Student: Which surface does this nanobody cover on Corynebacterium holo-[acyl-carrier-protein] synthase?

The target sequence is: MHVGTDIVQISAFASQLDVSGSTFTRVFTERERRECAAKPSPVASLAARWAAKEAYIKAWAQSRYGSPPAHSDVDFSDIEVVADAFGRVTIALRGSLVDAAPEATSLSLSHDGDYAIAVCVVG

The starting nanobody is: QVQLVESGGGLVQAGGSLRLSCAASGFIVSMGYMYWYRQAPGKEREWVAAIYHSDGSTEYADSVKGRFTISRDNAKNTVYLQMNSLKPEDTAVYYCYVYLGSSYWGQGTQVTVSA

Backbone model:
Amino acid sequence: MHVGTDIVQISAFASQLDVSGSTFTRVFTERERRECAAKPSPVASLAARWAAKEAYIKAWAQSRYGSPPAHSDVDFSDIEVVADAFGRVTIALRGSLVDAAPEATSLSLSHDGDYAIAVCVVG
Amino acid sequence: QVQLVESGGGLVQAGGSLRLSCAASGFIVSMGYMYWYRQAPGKEREWVAAIYHSDGSTEYADSVKGRFTISRDNAKNTVYLQMNSLKPEDTAVYYCYVYLGSSYWGQGTQVTVSA
């Protein structure tokens, strides 16, 4: 069992989304963008999902003792944050990660003020 | 547009030190996974160090652990690689790298360590 955590400053995240010519929105799937757009705080909800992807990567890196980080060539949209009918979140791996990366066993997100946090467990 | 410009490379004797800089524009360094890679002549490009965006935690390849330190200065939007106790085996072109929905590489800076 490996734990990863990440904290994202929402205002910095929002500034990065607004960078002209940026490809940063490609880290999110259409489903992730659509689900967050429906939330009371859409930008904070997207920031929490970015934190989730980072937390997952840290948990995965922890599980790869003695090996180079695997995520340097990972498409972050393949680490998709999905919600059930009750708003509970998990990570659904996509593409080449399905057979190459560990399943997340727990994910929790929160945001307050200018910060979003994620905690992810693999294994 | 995202740009990464490395500097600080040069020739140094074994046991010496160098500090590499990676000046970033078009994104905020605290929002990206920032990495250093290197490529020695005739070898594959290899990962050297990483700094994670939000908490600034760091990871290193075993071959440089204890000798190299990655850091960042958010006010200058710059990432550094402090290289101490340099060995001839550290001779390579060093590249700064970030992933922000796509991969972005700098042009590289040459480091040469003489015996």
């Amino acid at each position: 069992m490996h734990v990863g955590t990440d904290i994202v400053q929402i205002s910095a995240f929002a500034s990065q989304l607004d960078v002209s010519g940026s490809t940063f929105t490609r880290v999110f799937t259409e489903r992730e963008r659509r689900e967050c757009a429906a939330k009371p705080s859409p930008v904070a909800s997207l920031a929490a999902r970015w934190a989730a992807k980072e937390a997952y990567i840290k948990a995965w890196a922890q599980s790869r003792y003695g090996s180079p980080p695997a995520h340097s060539d990972v498409d972050f949209s393949d680490i998709e944050v999905v919600a059930d009918a009750f708003g509970r979140v998990t990570i659904a791996l996509r593409g080449s990660l399905v057979d190459a990366a560990p399943e997340a066993t727990s994910l929790s997100l929160s945001h307050d003020g200018d910060y979003a946090i994620a905690v992810c467990v693999v294994g | 547009q995202v740009q990464l410009v490395e500097s600080g490379g040069g020739l140094v004797q074994a046991g010496g030190s160098l500090r590499l800089s990676c000046a970033a524009s078009g994104f905020i360094v605290s929002m990206g996974y920032m990495y250093w890679y290197r490529q020695a002549p005739g070898k594959e490009r290899e990962w050297v160090a990483a700094i994670y965006h939000s908490d600034g935690s760091t990871e290193y390849a075993d071959s440089v652990k204890g000798r190299f330190t990655i850091s960042r200065d958010n006010a200058k939007n710059t990432v550094y690689l402090q290289m101490n106790s340099l060995k001839p085996e550290d001779t390579a072109v060093y590249y700064c790298y970030v992933y922000l929905g796509s991969s972005y590489w700098g042009q590289g800076t040459q480091v040469t360590v003489s015996a």

Tutor: It lies across several helices, a short strand and nearby loops. CDR1 meets target A12, F13 and Q16, CDR2 faces the charged D6, E54 and K58, and CDR3 reaches T23, F24 and F76. Numbering is sequential along each chain, with no antibody scheme. All structures and binding effects here are predictions, and nothing is measured. Each variant is compared with the parent sequence, the best design up to that point.

Student: What do G26A and F27W do in CDR1?

Tutor: This variant ranks far lower. Binder G26 and F27 only graze target Q16, with G26 also near V19. The variant has no reliable placement on the target, so contacts cannot explain the drop.

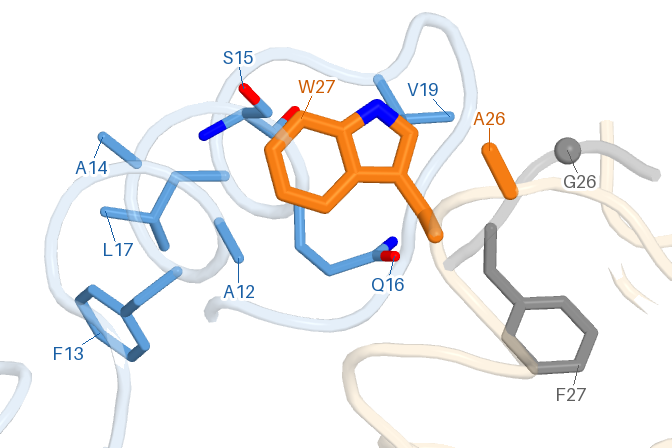
G26A and F27W are overlaid on the parent's pose near target Q16 and V19, with old side chains gray, new ones orange and target residues blue. In every panel, a dashed line is a polar contact in that particular model; the text follows the consensus of the predictions, so the two can differ.

Student: What about H53R with L100F?

Tutor: The pair is expected to hurt. Binder H53 hydrogen-bonds to target D6 and E54 and rests against W50, while L100 lies against target F24. Both replacements are bulkier and may fit poorly, though their new contacts are uncertain.

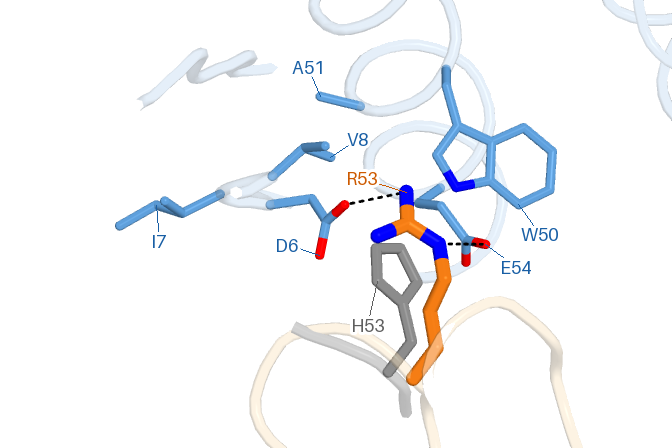
H53R is shown with target D6, W50 and E54.

Student: And Y99R with S102L in CDR3?

Tutor: The modelled interaction gets weaker. Binder Y99 leans on target D75 and F76, and S102 hydrogen-bonds to target R26. Leucine's side chain cannot make that bond, but without a dependable pose the cause stays open.

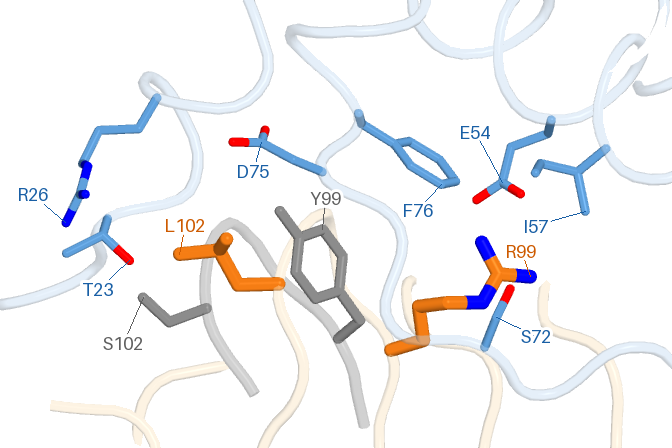
Y99R and S102L appear beside target R26, D75 and F76.

Student: How do Y35W and S54G fare?

Tutor: They rank better, and both enter the parent sequence. Binder Y35 touches target H71 and S72, whereas the broader W35 ring meets P69 and H71. G54 gives up serine's hydrogen bond to target D6, but the binder's D55 backbone gains one, despite bringing two acids close. Binder S57 also gains a bond to target K58, while S102 loses its bond to R26. Tryptophan may suit the ring-bearing loop, and glycine may let CDR2 resettle, but their effects cannot be separated.

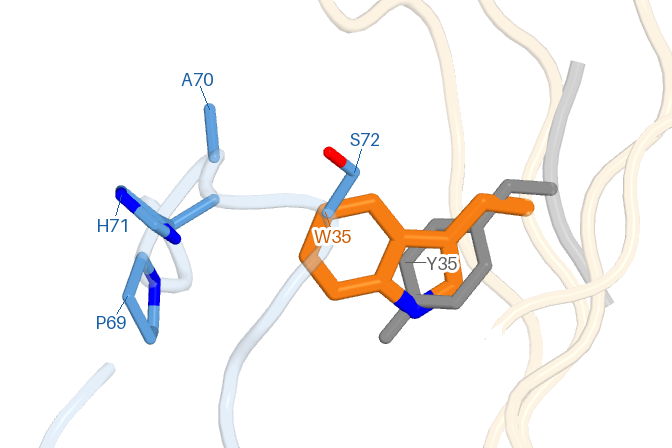
Y35W is shown against target P69, A70, H71 and S72.

Student: What happens with D55N and Y97Q?

Tutor: The variant ranks far worse, with no trustworthy pose. Binder D55 forms a salt bridge with target K58, which neutral asparagine cannot keep. Binder Y97 sits against target S72 and bonds to its backbone. Losing either the charge or the ring could matter.

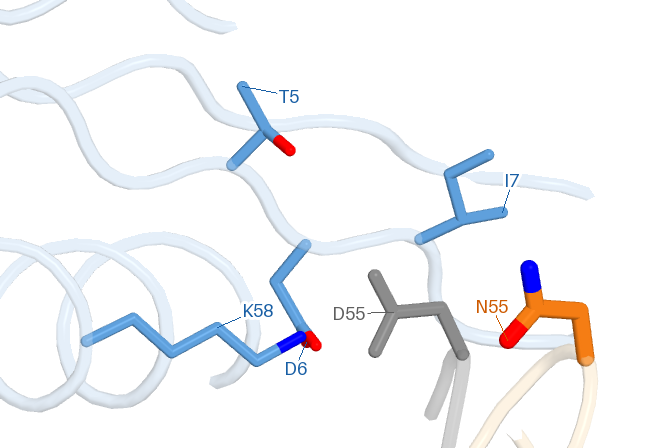
D55N appears with target D6, I7 and K58.

Student: Suppose I28L accompanies Y99R?

Tutor: That is expected to hurt greatly. Binder I28 nestles against target A12 and S15, and Y99 now hydrogen-bonds to target D75 and the F76 backbone. The new contacts are unresolved. Arginine at 99 again accompanies a loss, making it suspect, although it never appears alone.

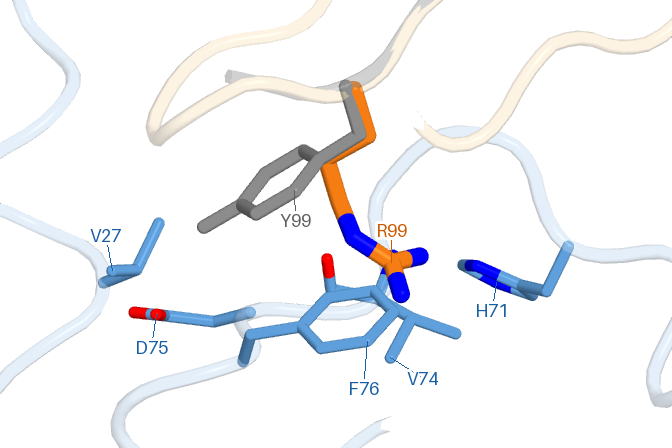
Y99R is overlaid on the parent's pose near target D75 and F76.

Student: What about H53N and Y99F?

Tutor: The modelled interaction gets much weaker, and no clear pose emerges. Binder H53 hydrogen-bonds to target D6, W50 and E54, which the shorter asparagine may not span. Phenylalanine keeps the ring at 99 but lacks tyrosine's hydrogen-bonding hydroxyl.

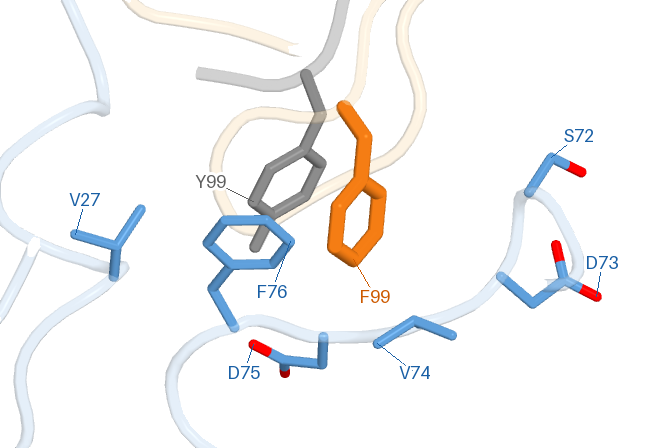
Y99F is drawn beside target V74, D75 and F76.

Student: And I28L with G54N?

Tutor: These rank far lower and leave the placement uncertain. Leucine changes the branching that meets target A12 and S15. Binder G54 hardly reaches target D6 and I7, but asparagine could crowd or constrain that turn. Both explanations are inferences.

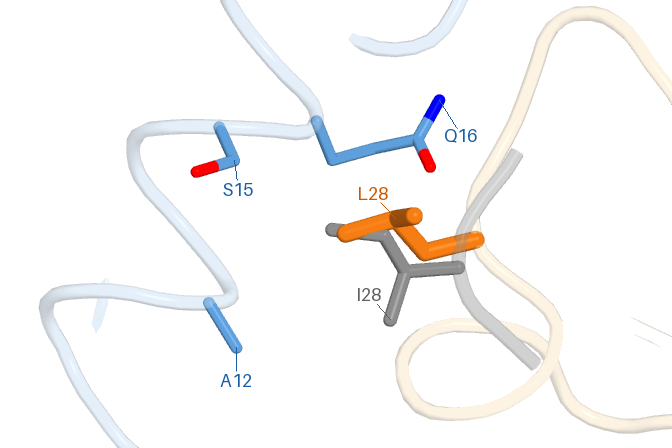
I28L is shown with target A12, S15 and Q16.

Student: How does D55P with Y99L compare?

Tutor: It ranks much worse, without a credible pose. Binder D55 bonds through its backbone to target D6 and I7, besides pairing with K58. Proline has neither the charge nor a backbone NH, and leucine cannot reproduce Y99's side-chain bonds to target D75 and F76.

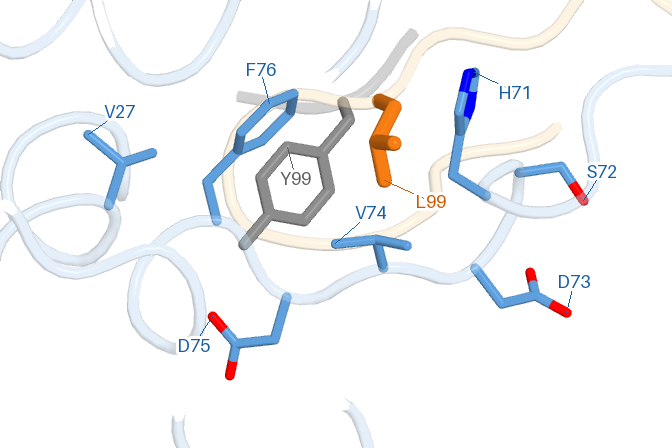
Y99L appears near target V74, D75 and F76.

Student: What do Y33T and Y99N do?

Tutor: The modelled interaction gets stronger, and both replacements carry forward. Binder Y33 rests on target F76, whereas T33 hydrogen-bonds to E54. N99 still touches target F76 but shifts its bonds to the backbone of S72 and V74, suggesting that a compact amide suits this loop. Binder S102 regains target R26, while backbone bonds from binder H53 and D55 are lost. Neither replacement earns the credit alone.

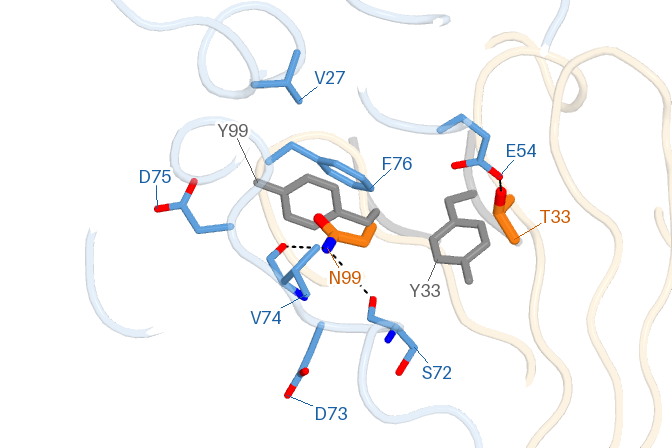
Y33T and Y99N are shown with target E54, S72, V74 and F76.

Student: What about H53R together with N99R?

Tutor: The variant ranks far lower and cannot be placed reliably. It replaces binder H53, bonded to target D6 and E54, and N99, bonded to the target's loop backbone. Both sites have acids nearby, so opposite charge alone seems insufficient. Arginine's long, broad-tipped side chain may be hard to accommodate.

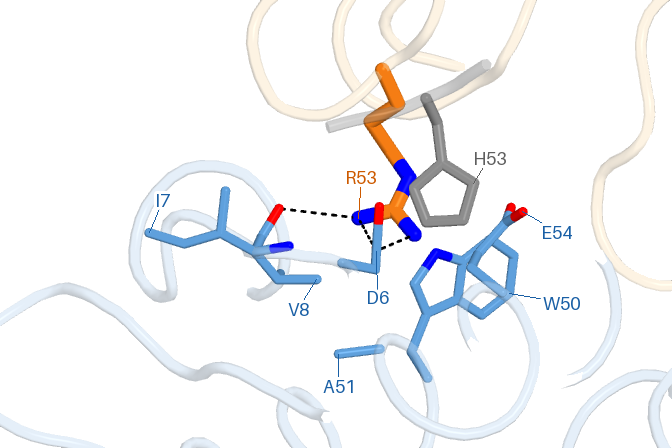
H53R is drawn among target D6, I7, W50 and E54.

Student: And Y97S with G101R?

Tutor: Together they are expected to hurt. Binder G101 only brushes the target, while R101 makes a salt bridge to D75, bonds to S77 and lies along R26 and V27. However, S97 loses tyrosine's hold on target S72, binder I28 leaves A12, and L100 loses its backbone bond to T23. Those losses may outweigh the gains.

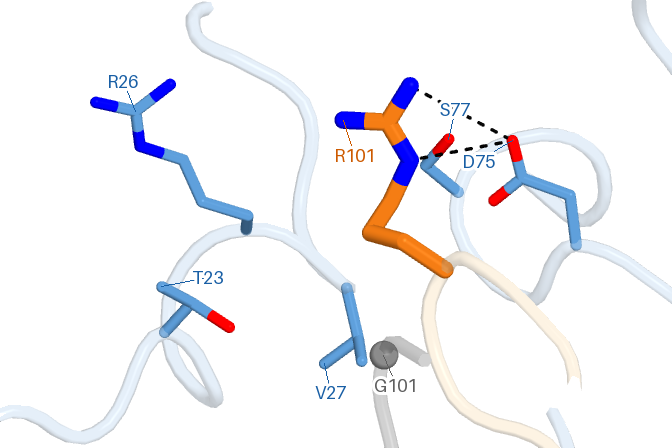
G101R appears with target R26, V27, D75 and S77.

Student: How do F27W and H53K fare?

Tutor: They rank far higher and join the parent sequence. Where binder F27 skims target Q16, W27 settles against Q16 and F24. K53 trades histidine's hydrogen bonds for a salt bridge to target D6 and a bond to the I7 backbone, while staying against E54. Slender lysine may deliver a charge where arginine fits poorly.

Binder Q1 and V2 also engage target S20 and S22, and W35 shifts from target P69 to a bond with A70, though T33 loses its bond to E54. Since F27W also appears in a much poorer variant with G26A, its value may depend on the surrounding sequence.

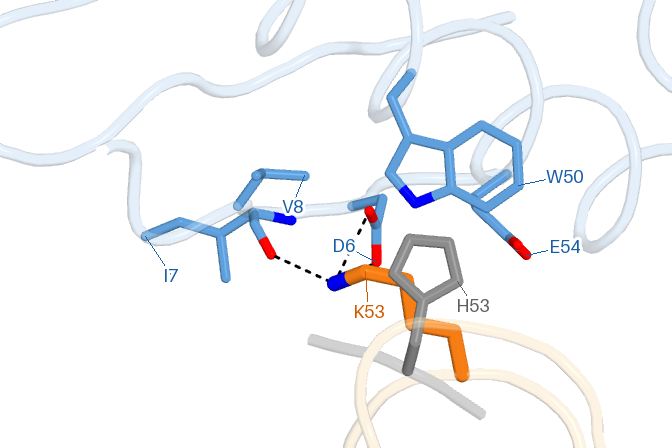
H53K is shown beside target D6, I7 and E54.

Student: What follows from K53F and E59W?

Tutor: The modelled interaction becomes much weaker. F53 loses the salt bridge to target D6 and finds no lasting contact. Binder position 59 moves from target P68 to K58 and A61, while W27 loses Q16 and F24. A nonpolar ring seems a poor substitute for lysine beside the target's acids.

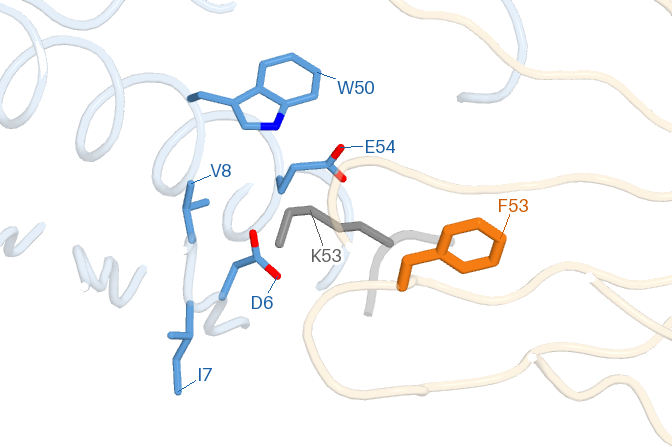
K53F appears near target D6, W50 and E54.

Student: What about M31F and S102G?

Tutor: This variant ranks far worse. F31 keeps methionine's contacts with target A12, F13 and Q16 and also presses against F24 and W50. Meanwhile, binder W27 loses F24 and I28 loses A12, so the new ring may displace its neighbours. G102 also gives up most of serine's contact with target T23, which could contribute.

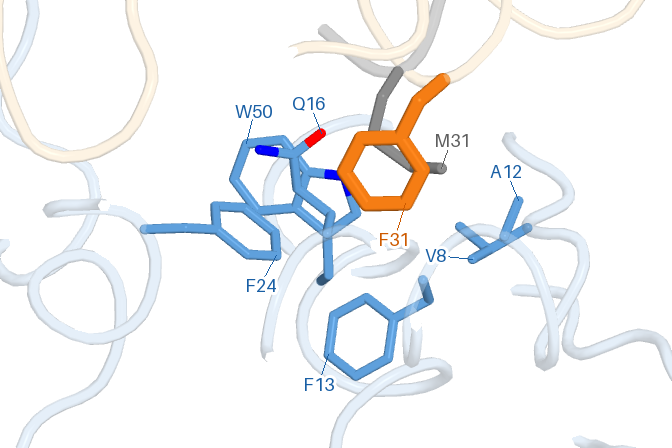
M31F is drawn with target A12, F13, Q16, F24 and W50.

Student: And G32R with W35G?

Tutor: The pair is expected to hurt badly, and its pose is unresolved. Binder G32 sits just within reach of target W50 and E54, where arginine may lack room. W35G removes the ring that lies against target A70 and bonds to its backbone.

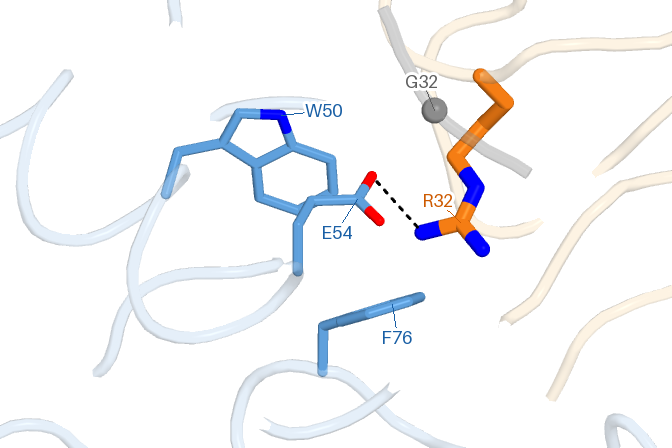
G32R is shown near target W50, E54 and F76.

Student: Which design ranks highest overall?

Tutor: The one carrying F27W, Y33T, Y35W, H53K, S54G and Y99N. It ranks far above the start, and its interface is confidently predicted.

Its sequence is: QVQLVESGGGLVQAGGSLRLSCAASGWIVSMGTMWWYRQAPGKEREWVAAIYKGDGSTEYADSVKGRFTISRDNAKNTVYLQMNSLKPEDTAVYYCYVNLGSSYWGQGTQVTVSA

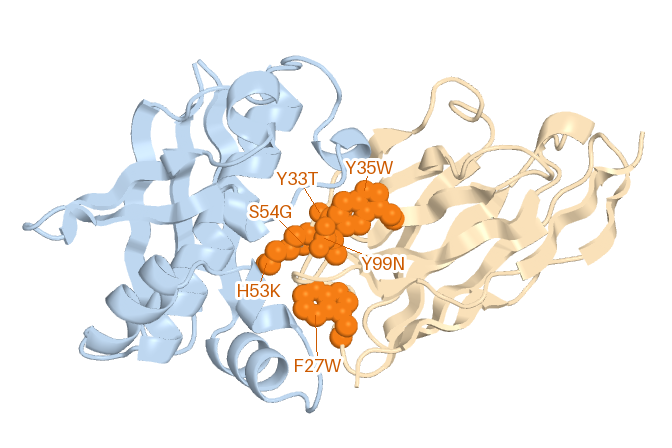
The whole complex shows the target in pale blue and the binder in pale orange, with side chains that differ from the start as orange spheres.

Student: What does this target want from a binder?

Tutor: The predictions favor hydrophobic side chains that fit together in CDR1, with binder W27, I28 and M31 covering target A12, F13, Q16 and F24. They also favor aromatic rings, binder W35, W47 and Y52, around target A70. In CDR2, they favor lysine at 53 facing target D6, followed by glycine and aspartate.

In CDR3, they favor hydrogen bonds from binder Y97 and the compact N99 to the target's D73 loop, and from L100, S102 and Y104 to target T23, with the leucine against F24.

Because the replacements come in pairs, warnings about single positions remain inferences. Still, the predictions argue against arginine, asparagine or phenylalanine at 53, arginine or purely hydrophobic side chains at 99, leucine at 28, and removing the rings at 35 or 97. They also discourage bulk that gains local contacts while neighbouring residues lose theirs.